The target was a polymerase nucleotidyl transferase domain-containing protein from Cyanophyceae, possibly just one domain of it. The site paired a lysine-rich N-terminal helix with the C-terminal strand, and the binder was a 112-residue nanobody.

Target: MRKLDALKLVKSHQEELQKLGVKSLNLFGSVARDQANSQSDVDILVELDESIGFFDFFRIKHYLEDLFQCPVDLGTVDALKEHLRQPILEEAIHVF

Starting nanobody: EVQLVESGGGLVQAGGSLRLSCVASGITEDLEAMAWYRQPPGNERDWVATIIGDDPTYADSVKGRFTVSRDNAKNTLYLQMNSLEPEDTATYYCWDLEDSIWGQGTLVTVSS

The predicted pose of the binder on its target:
């Protein structure tokens, strides 16, 4: 998936993602570097409402996978290990 | 080669306003996806706003006070900053998300 296409797709569905409990969304990895191919996963970091439970996380993941028509590697900013935080956040594209 | 130059920073009293500009040169495509970030002294770079097409989004800390706009005829991205607070003191950077190019930054200092 092209970087700009991913950005536009997420942005056009921002309201629905926010209704699902997504407070913010970042793209990172090969899509963010514009190096993705047809076999690439989309790497996404989100911040979630505090009320979001375990099942809601997988619902968001499935929504994003349906939106992108490919696998999504979904994580949360809070779950990032300290040593990975700086490198990932430096390349991440904050969509909303 | 794409280059971004930020300007409009300076010293302003709390409650004041500033308008930052980011002029792009060497553009191969339009400025479809752009962002503003800021780096407070001695701290990490923080997200301020992203604009894709004509649809801006803002960090909660600046929502309602900052406005992003652009003029594609001038290849310029703007950040209108109102009701400035000392916590807004930072070097402000624009970022071309499509080309992954950063500007050199413009310093904003908000005094109390």
């Amino acid at each position: 998936m092209r970087k700009l296409d991913a950005l536009k797709l997420v942005k056009s569905h921002q309201e629905e993602l926010q209704k699902l409990g997504v407070k913010s969304l970042n793209l990172f990895g090969s899509v963010a570097r514009d190096q993705a191919n047809s076999q690439s996963d989309v790497d996404i970091l989100v911040e979630l409402d505090e009320s979001i439970g375990f099942f809601d996380f997988f619902r968001i993941k499935h929504y994003l996978e349906d939106l992108f028509q490919c696998p999504v590697d979904l994580g949360t900013v809070d779950a990032l290990k300290e040593h990975l935080r700086q490198p990932i956040l430096e390349e991440a594209i904050h969509v909303f | 080669e794409v280059q971004l130059v930020e300007s409009g920073g300076g010293l302003v009293q709390a409650g004041g306003s500033l308008r930052l500009s980011c002029v792009a040169s060497g553009i191969t495509e339009d400025l479809e996806a752009m962002a503003w970030y800021r780096q407070p002294p001695g701290n990490e770079r923080d997200w301020v706003a992203t604009i894709i097409g004509d649809d801006p989004t803002y960090a909660d800390s600046v929502k309602g006070r900052f406005t992003v706009s652009r003029d594609n005829a001038k290849n310029t991205l703007y950040l209108q900053m109102n009701s400035l607070e000392p916590e807004d003191t930072a070097t402000y950077y624009c970022w071309d998300l499509e080309d992954s190019i950063w500007g050199q930054g413009t310093l904003v200092t908000v005094s109390s």

Numbering runs sequentially along each chain, without an antibody scheme. All structures and binding outcomes here were computed, not measured. Each step mutated the best design so far, called the parent.

## Step 1: E32G

In the binder's CDR1, E32 rested against target L4 and K8 and formed a salt bridge with K8. Glycine gave a predicted loss. G32 only grazed L4, and although binder I52 picked up K8, that apparently could not replace the charge pair.

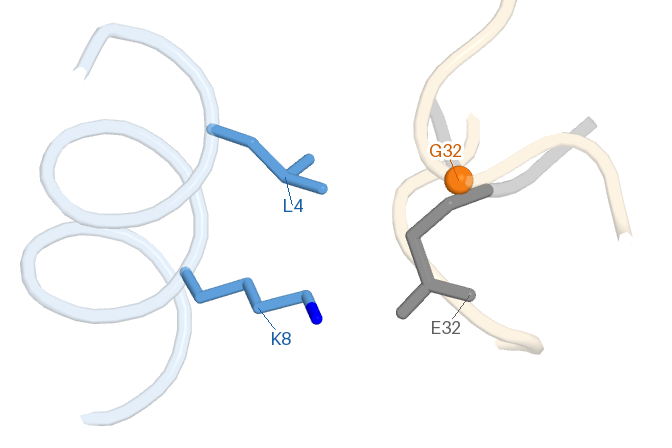
E32G near target L4 and K8, with the old side chain gray, the new residue orange and target residues blue. Here and below, any dashes link polar atoms that lie close in one sampled model; only those that persist from model to model count as bonds in the text.

## Step 2: T57S

T57 in CDR2 lay against target F96. Serine was predicted to be advantageous and was carried forward. It kept F96 and added hydrogen bonds to target K11 and Q14, perhaps because its hydroxyl could turn more freely without threonine's methyl.

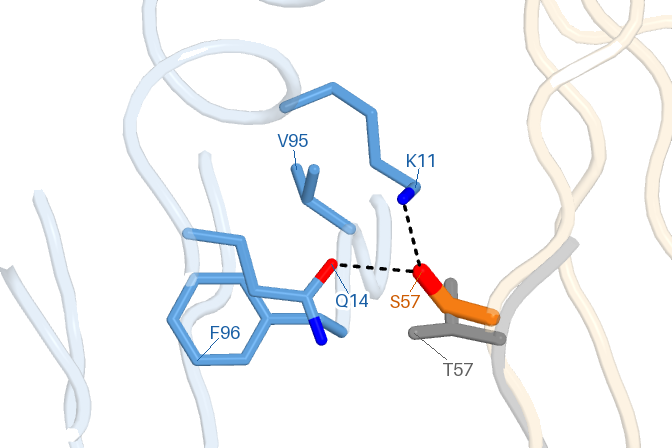
T57S with target K11, Q14, V95 and F96.

## Step 3: S57Y

Tyrosine replaced the serine linking target K11, Q14 and F96. The variant was expected to be a weaker binder. It docked differently, with Y57 against target K8, K11 and S12, and that packing seemingly did not repay the lost hydrogen bonds.

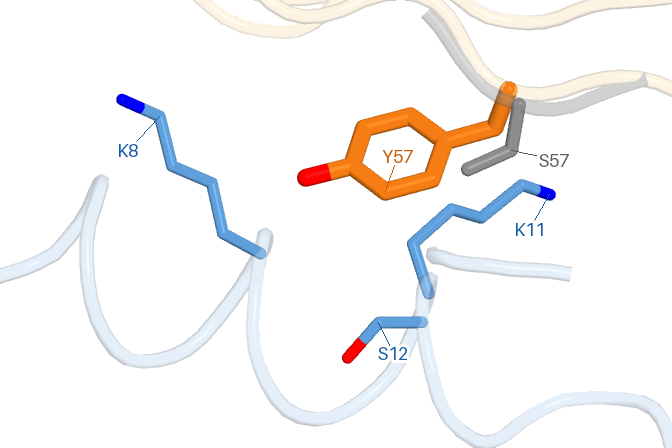
S57Y with target K8, K11 and S12, the old binder overlaid on the new pose.

## Step 4: I52V and G53E

In CDR2, I52 touched target L7 and K11, while G53 had no consistent contact. The pair brought a predicted gain and entered the parent. V52 reached L7, K8 and K11, and E53 formed a salt bridge with K8, although binder E32 stopped packing there.

Binder T50 also met target V95, the D55 backbone hydrogen-bonded to target K11, and framework E44 bonded to target Q86. A snugger fit and added negative charge were both plausible causes, but neither mutation was tested alone.

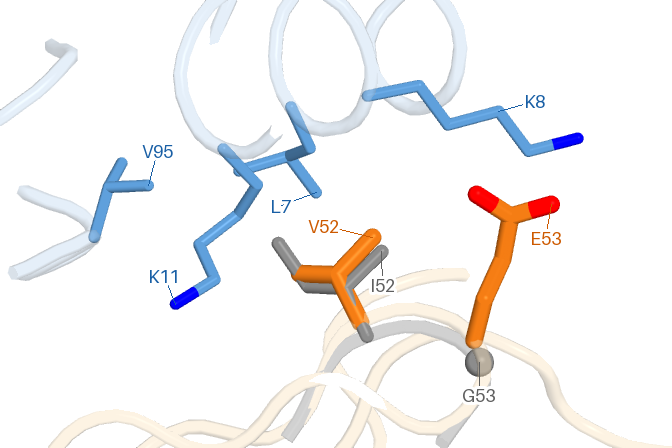
I52V and G53E with target L7, K8, K11 and V95.

## Step 5: S57L

Leucine removed the hydroxyl that bonded to target K11 and Q14. A large predicted loss followed, and the complex could not be modelled reliably. A purely hydrocarbon side chain probably suited these polar neighbours poorly.

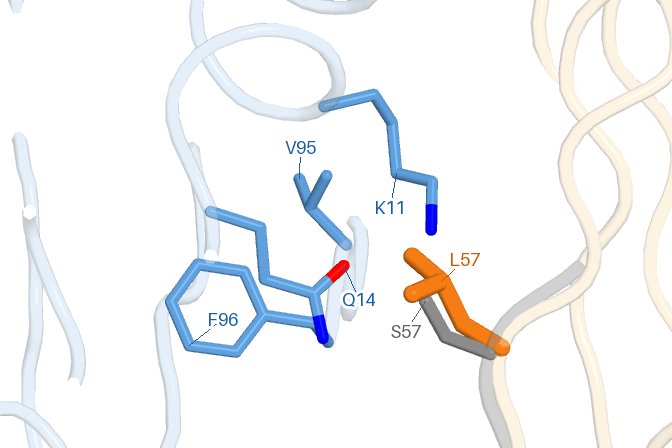
S57L overlaid on the parent's pose, with target K11, Q14, V95 and F96.

## Step 6: E32Y and V52I

E32 touched target L4 and paired with K8, while V52 contacted L7, K8 and K11. These mutations were predicted to be damaging. Y32 found no lasting partner, I52 missed K8, and the T50 contact with target V95 and D55 backbone bond to target K11 disappeared. Losing the salt bridge probably hurt, as in step 1, though isoleucine may have contributed.

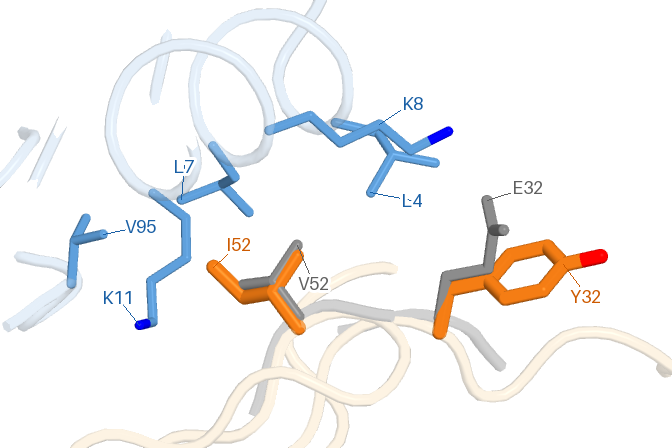
E32Y and V52I with target L4, L7, K8, K11 and V95.

## Step 7: S57W

Tryptophan took serine's place beside target K11, Q14 and F96. It was predicted to be tolerated, with essentially no change, so the parent kept serine. W57 leaned on target L7 and K11 and hydrogen-bonded to the V95 backbone.

Framework Y37 reached target H94 and E44 formed a salt bridge with target R85, but T50 lost its hold on the strand and V52 left target L7. The trades apparently balanced, so bulk alone did not rule out a residue here.

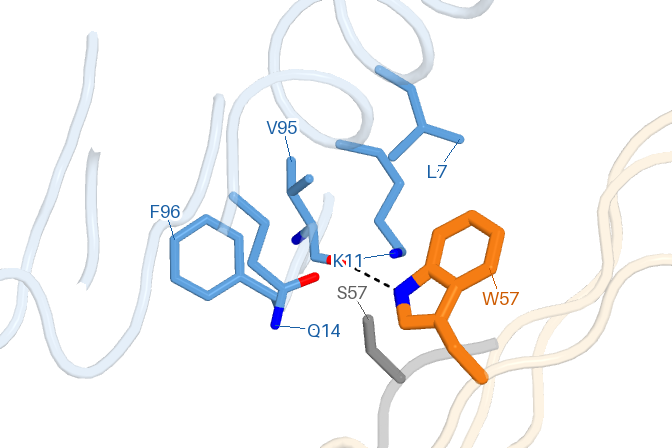
S57W with target L7, K11, Q14, V95 and F96.

## Step 8: S57R

Arginine replaced the serine bonded to target K11 and Q14. The result was expected to be a much weaker binder, and its placement was uncertain. Repulsion from K11 was a likely reason.

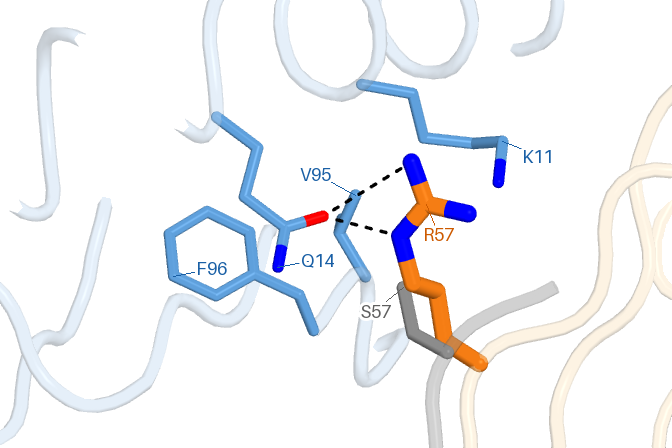
S57R with target K11, Q14, V95 and F96.

## Step 9: D55R and S57T

D55 in CDR2 held target K11 through packing, a backbone hydrogen bond and a salt bridge; S57 touched K11, Q14 and F96. Together the mutations caused a large predicted loss.

R55 kept the packing and backbone bond but lost the charge pair. T57 exchanged Q14 for the target V95 backbone, and E44 lost its bond to target Q86. Charge reversal beside K11 probably mattered, but threonine had also trailed serine in step 2.

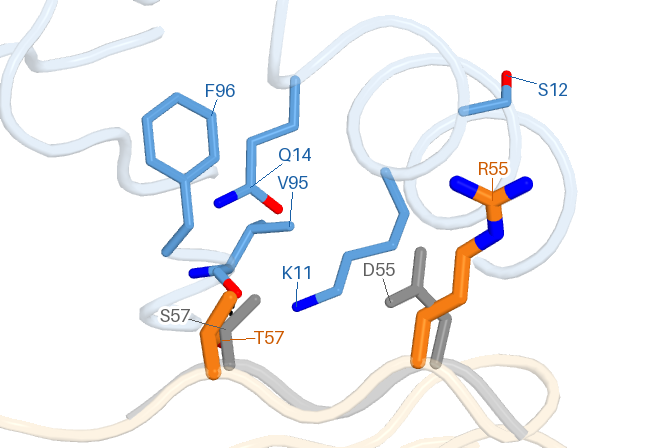
D55R and S57T with target K11, S12, Q14, V95 and F96.

## Step 10: V52N and L97T

V52 sat against target L7, K8 and K11. L97 in CDR3 touched target I93 and bonded to K3 through its backbone. The combination was predicted to be severely damaging, leaving no trustworthy docking. Both mutations made a hydrophobic contact more polar, and either could have been responsible.

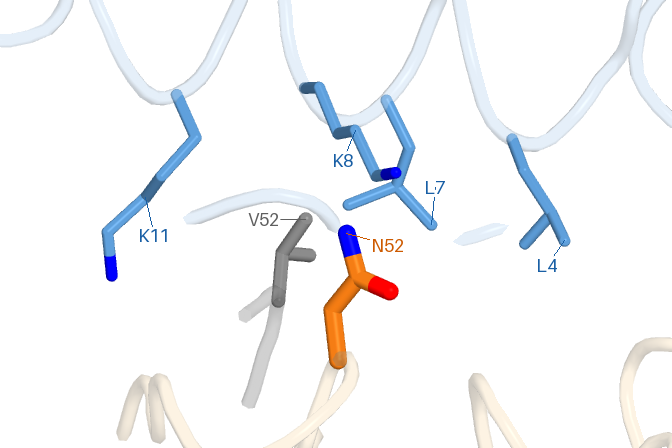
V52N with target L4, L7, K8 and K11.

## Step 11: T50S

T50 in CDR2 hydrogen-bonded to the target H94 backbone and touched V95. Serine produced a predicted loss. The bond survived but the V95 contact vanished, suggesting that threonine's methyl supplied useful packing.

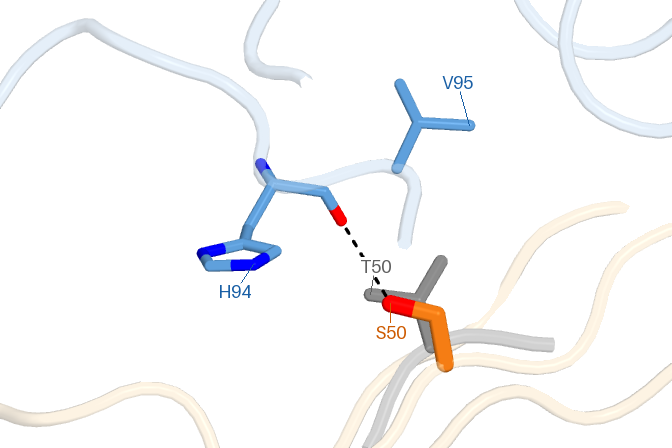
T50S with target H94 and V95.

## Step 12: D55L and L97Y

D55 paired with target K11, and L97 engaged target K3 and I93. This variant was expected to be a far weaker binder.

L55 retained only packing against K11, while neighbouring P56 took over the backbone bond. Y97 kept leucine's contacts and added a bond to the target H94 backbone, but T50 left V95. The missing salt bridge, the larger ring or both could have been the cause.

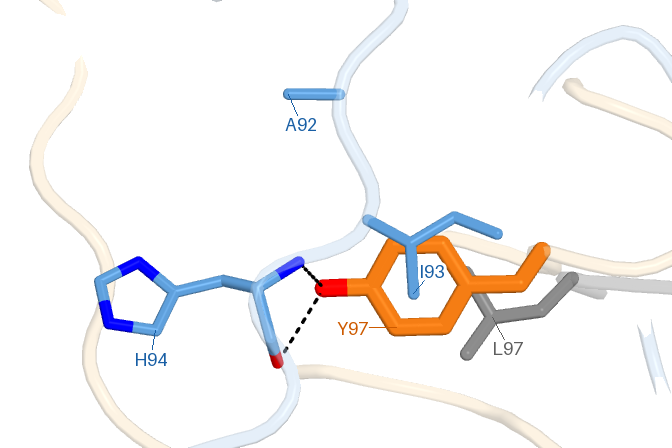
L97Y with target A92, I93 and H94.

## Step 13: S57N

Asparagine replaced the serine bridging target K11 and Q14, and the outcome was a predicted loss. N57 kept Q14 and F96 but missed K11. Binder T50 left target V95 and V52 left L7 and K8, so the amide may have unsettled the loop.

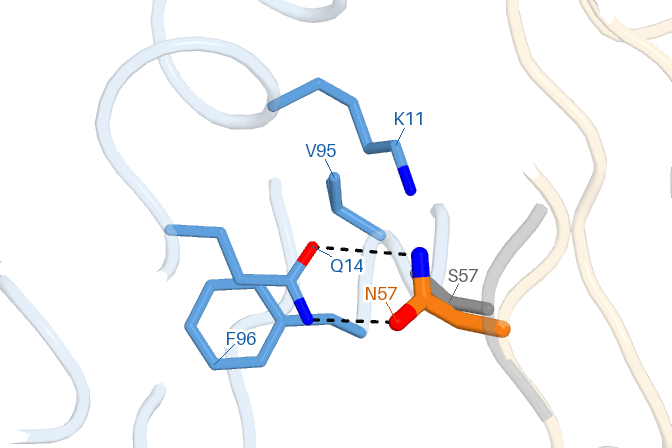
S57N with target K11, Q14, V95 and F96.

## Step 14: S100D

S100 in CDR3 hydrogen-bonded to target K3. Aspartate was predicted to be advantageous and joined the parent. Yet D100 hardly contacted K3, and binder E98 lost its backbone bond there.

Framework W47 gained a hydrogen bond to the target H94 backbone, and binder W95 met target I93. Better seating on the strand or longer-range attraction to the lysines might have helped, but D100's own contacts did not explain the result.

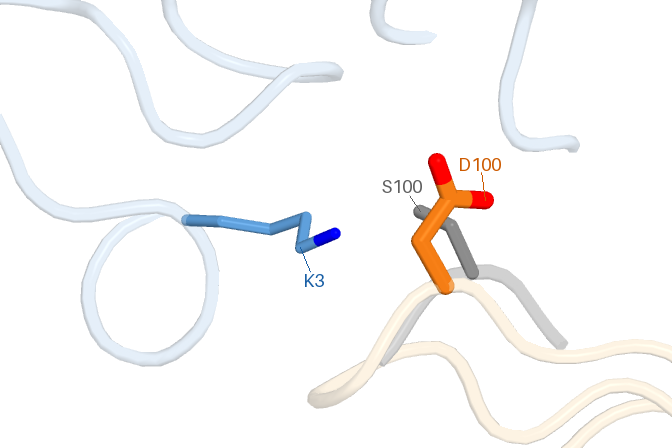
S100D with target K3.

## Step 15: D55G

Glycine removed the side chain that packed and paired with target K11. The expected result was a weaker binder. G55 only brushed K11, and W47 lost its bond to target H94. Binder P56 made a backbone bond to K11, which apparently could not substitute for the aspartate.

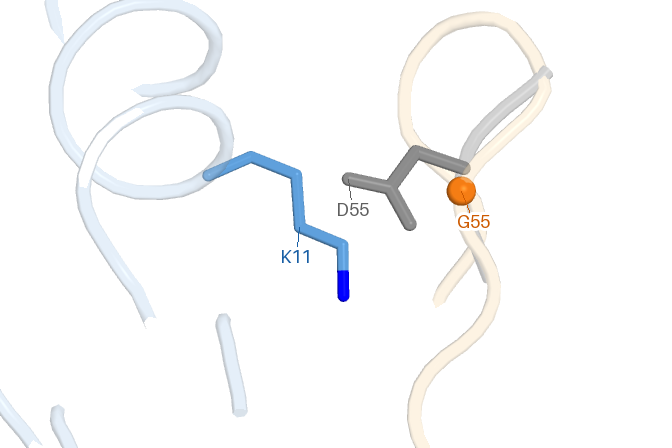
D55G with target K11.

## Step 16: L97F

L97 now touched target L7 as well as I93, with its backbone bonded to K3. Phenylalanine gave a large predicted loss. It kept those contacts and E32 regained packing with target K8, but framework Y37 and W47 lost their bonds to the target H94 backbone, and E44 left Q86. The ring may have wedged the framework away from the strand.

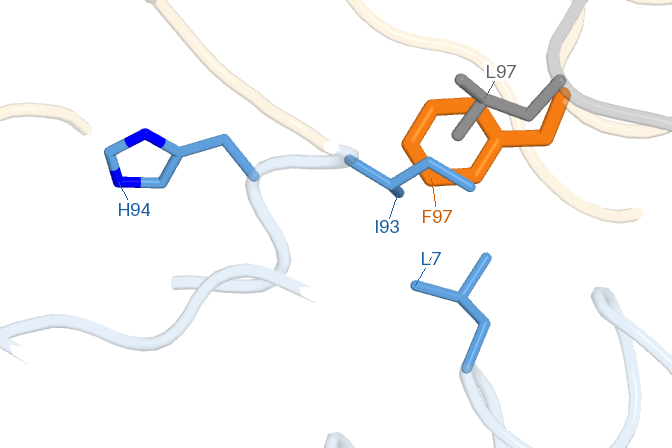
L97F with target L7, I93 and H94.

## Step 17: S57D

Aspartate replaced the serine touching target K11, Q14 and F96. It was predicted to be damaging, even though D57 formed a salt bridge with K11 and kept the other partners. T50 lost target V95, but the contacts offered no clear explanation; D55 may already have satisfied K11's charge.

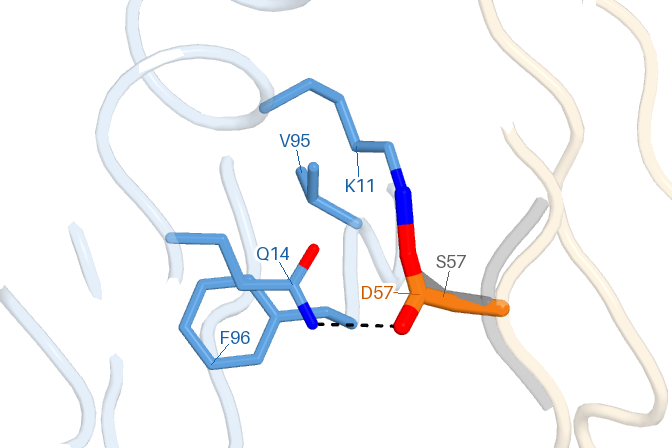
S57D with target K11, Q14, V95 and F96.

## Step 18: T50D

T50 still bonded to the target H94 backbone and touched V95. With aspartate, the predicted loss was large and no dependable binding mode emerged. Burying a charge against the strand was probably costly.

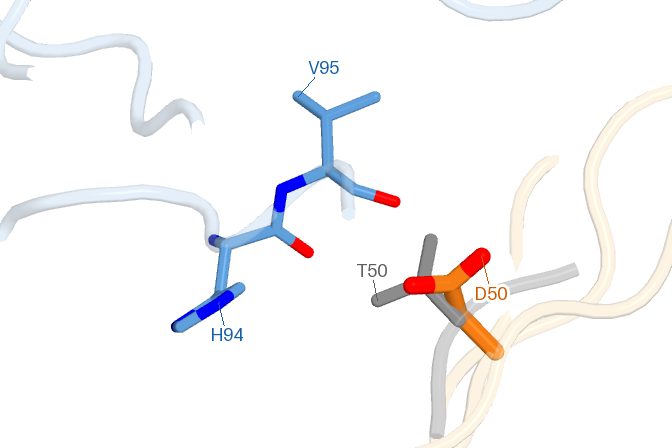
T50D overlaid on the parent's pose, with target H94 and V95.

## The resulting design

The best design came from step 14 and carried I52V, G53E, T57S and S100D. It had a confidently modelled interface and was expected to be a much stronger binder than the start.

Final nanobody: EVQLVESGGGLVQAGGSLRLSCVASGITEDLEAMAWYRQPPGNERDWVATIVEDDPSYADSVKGRFTVSRDNAKNTLYLQMNSLEPEDTATYYCWDLEDDIWGQGTLVTVSS

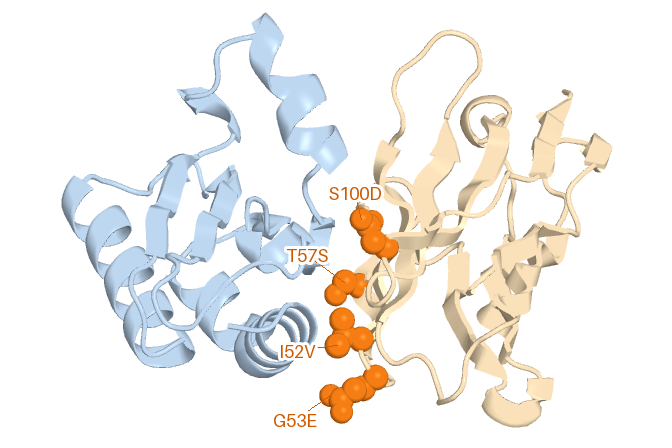
The final complex, with the target pale blue, the binder pale orange and the side chains changed from the start as orange spheres.

Along the target helix, the predictions favored acidic binder residues E32 and D55 opposite K8 and K11, with V52 against L7 and the lysine side chains. E53 also touched K8, though its benefit was never separated from V52's. Serine at binder position 57 linked target K11, Q14 and F96, and only tryptophan matched it. Aspartate was preferred to serine at position 100.

Along the target strand, they favored T50 for its hydroxyl and methyl, leucine at binder position 97 against I93, and framework Y37 and W47 bonded to the H94 backbone. The changes to avoid were removing the acids at binder positions 32 and 55, placing arginine near target K11, putting aspartate at 50 or 57, and using leucine at 57 or an aromatic ring at 97.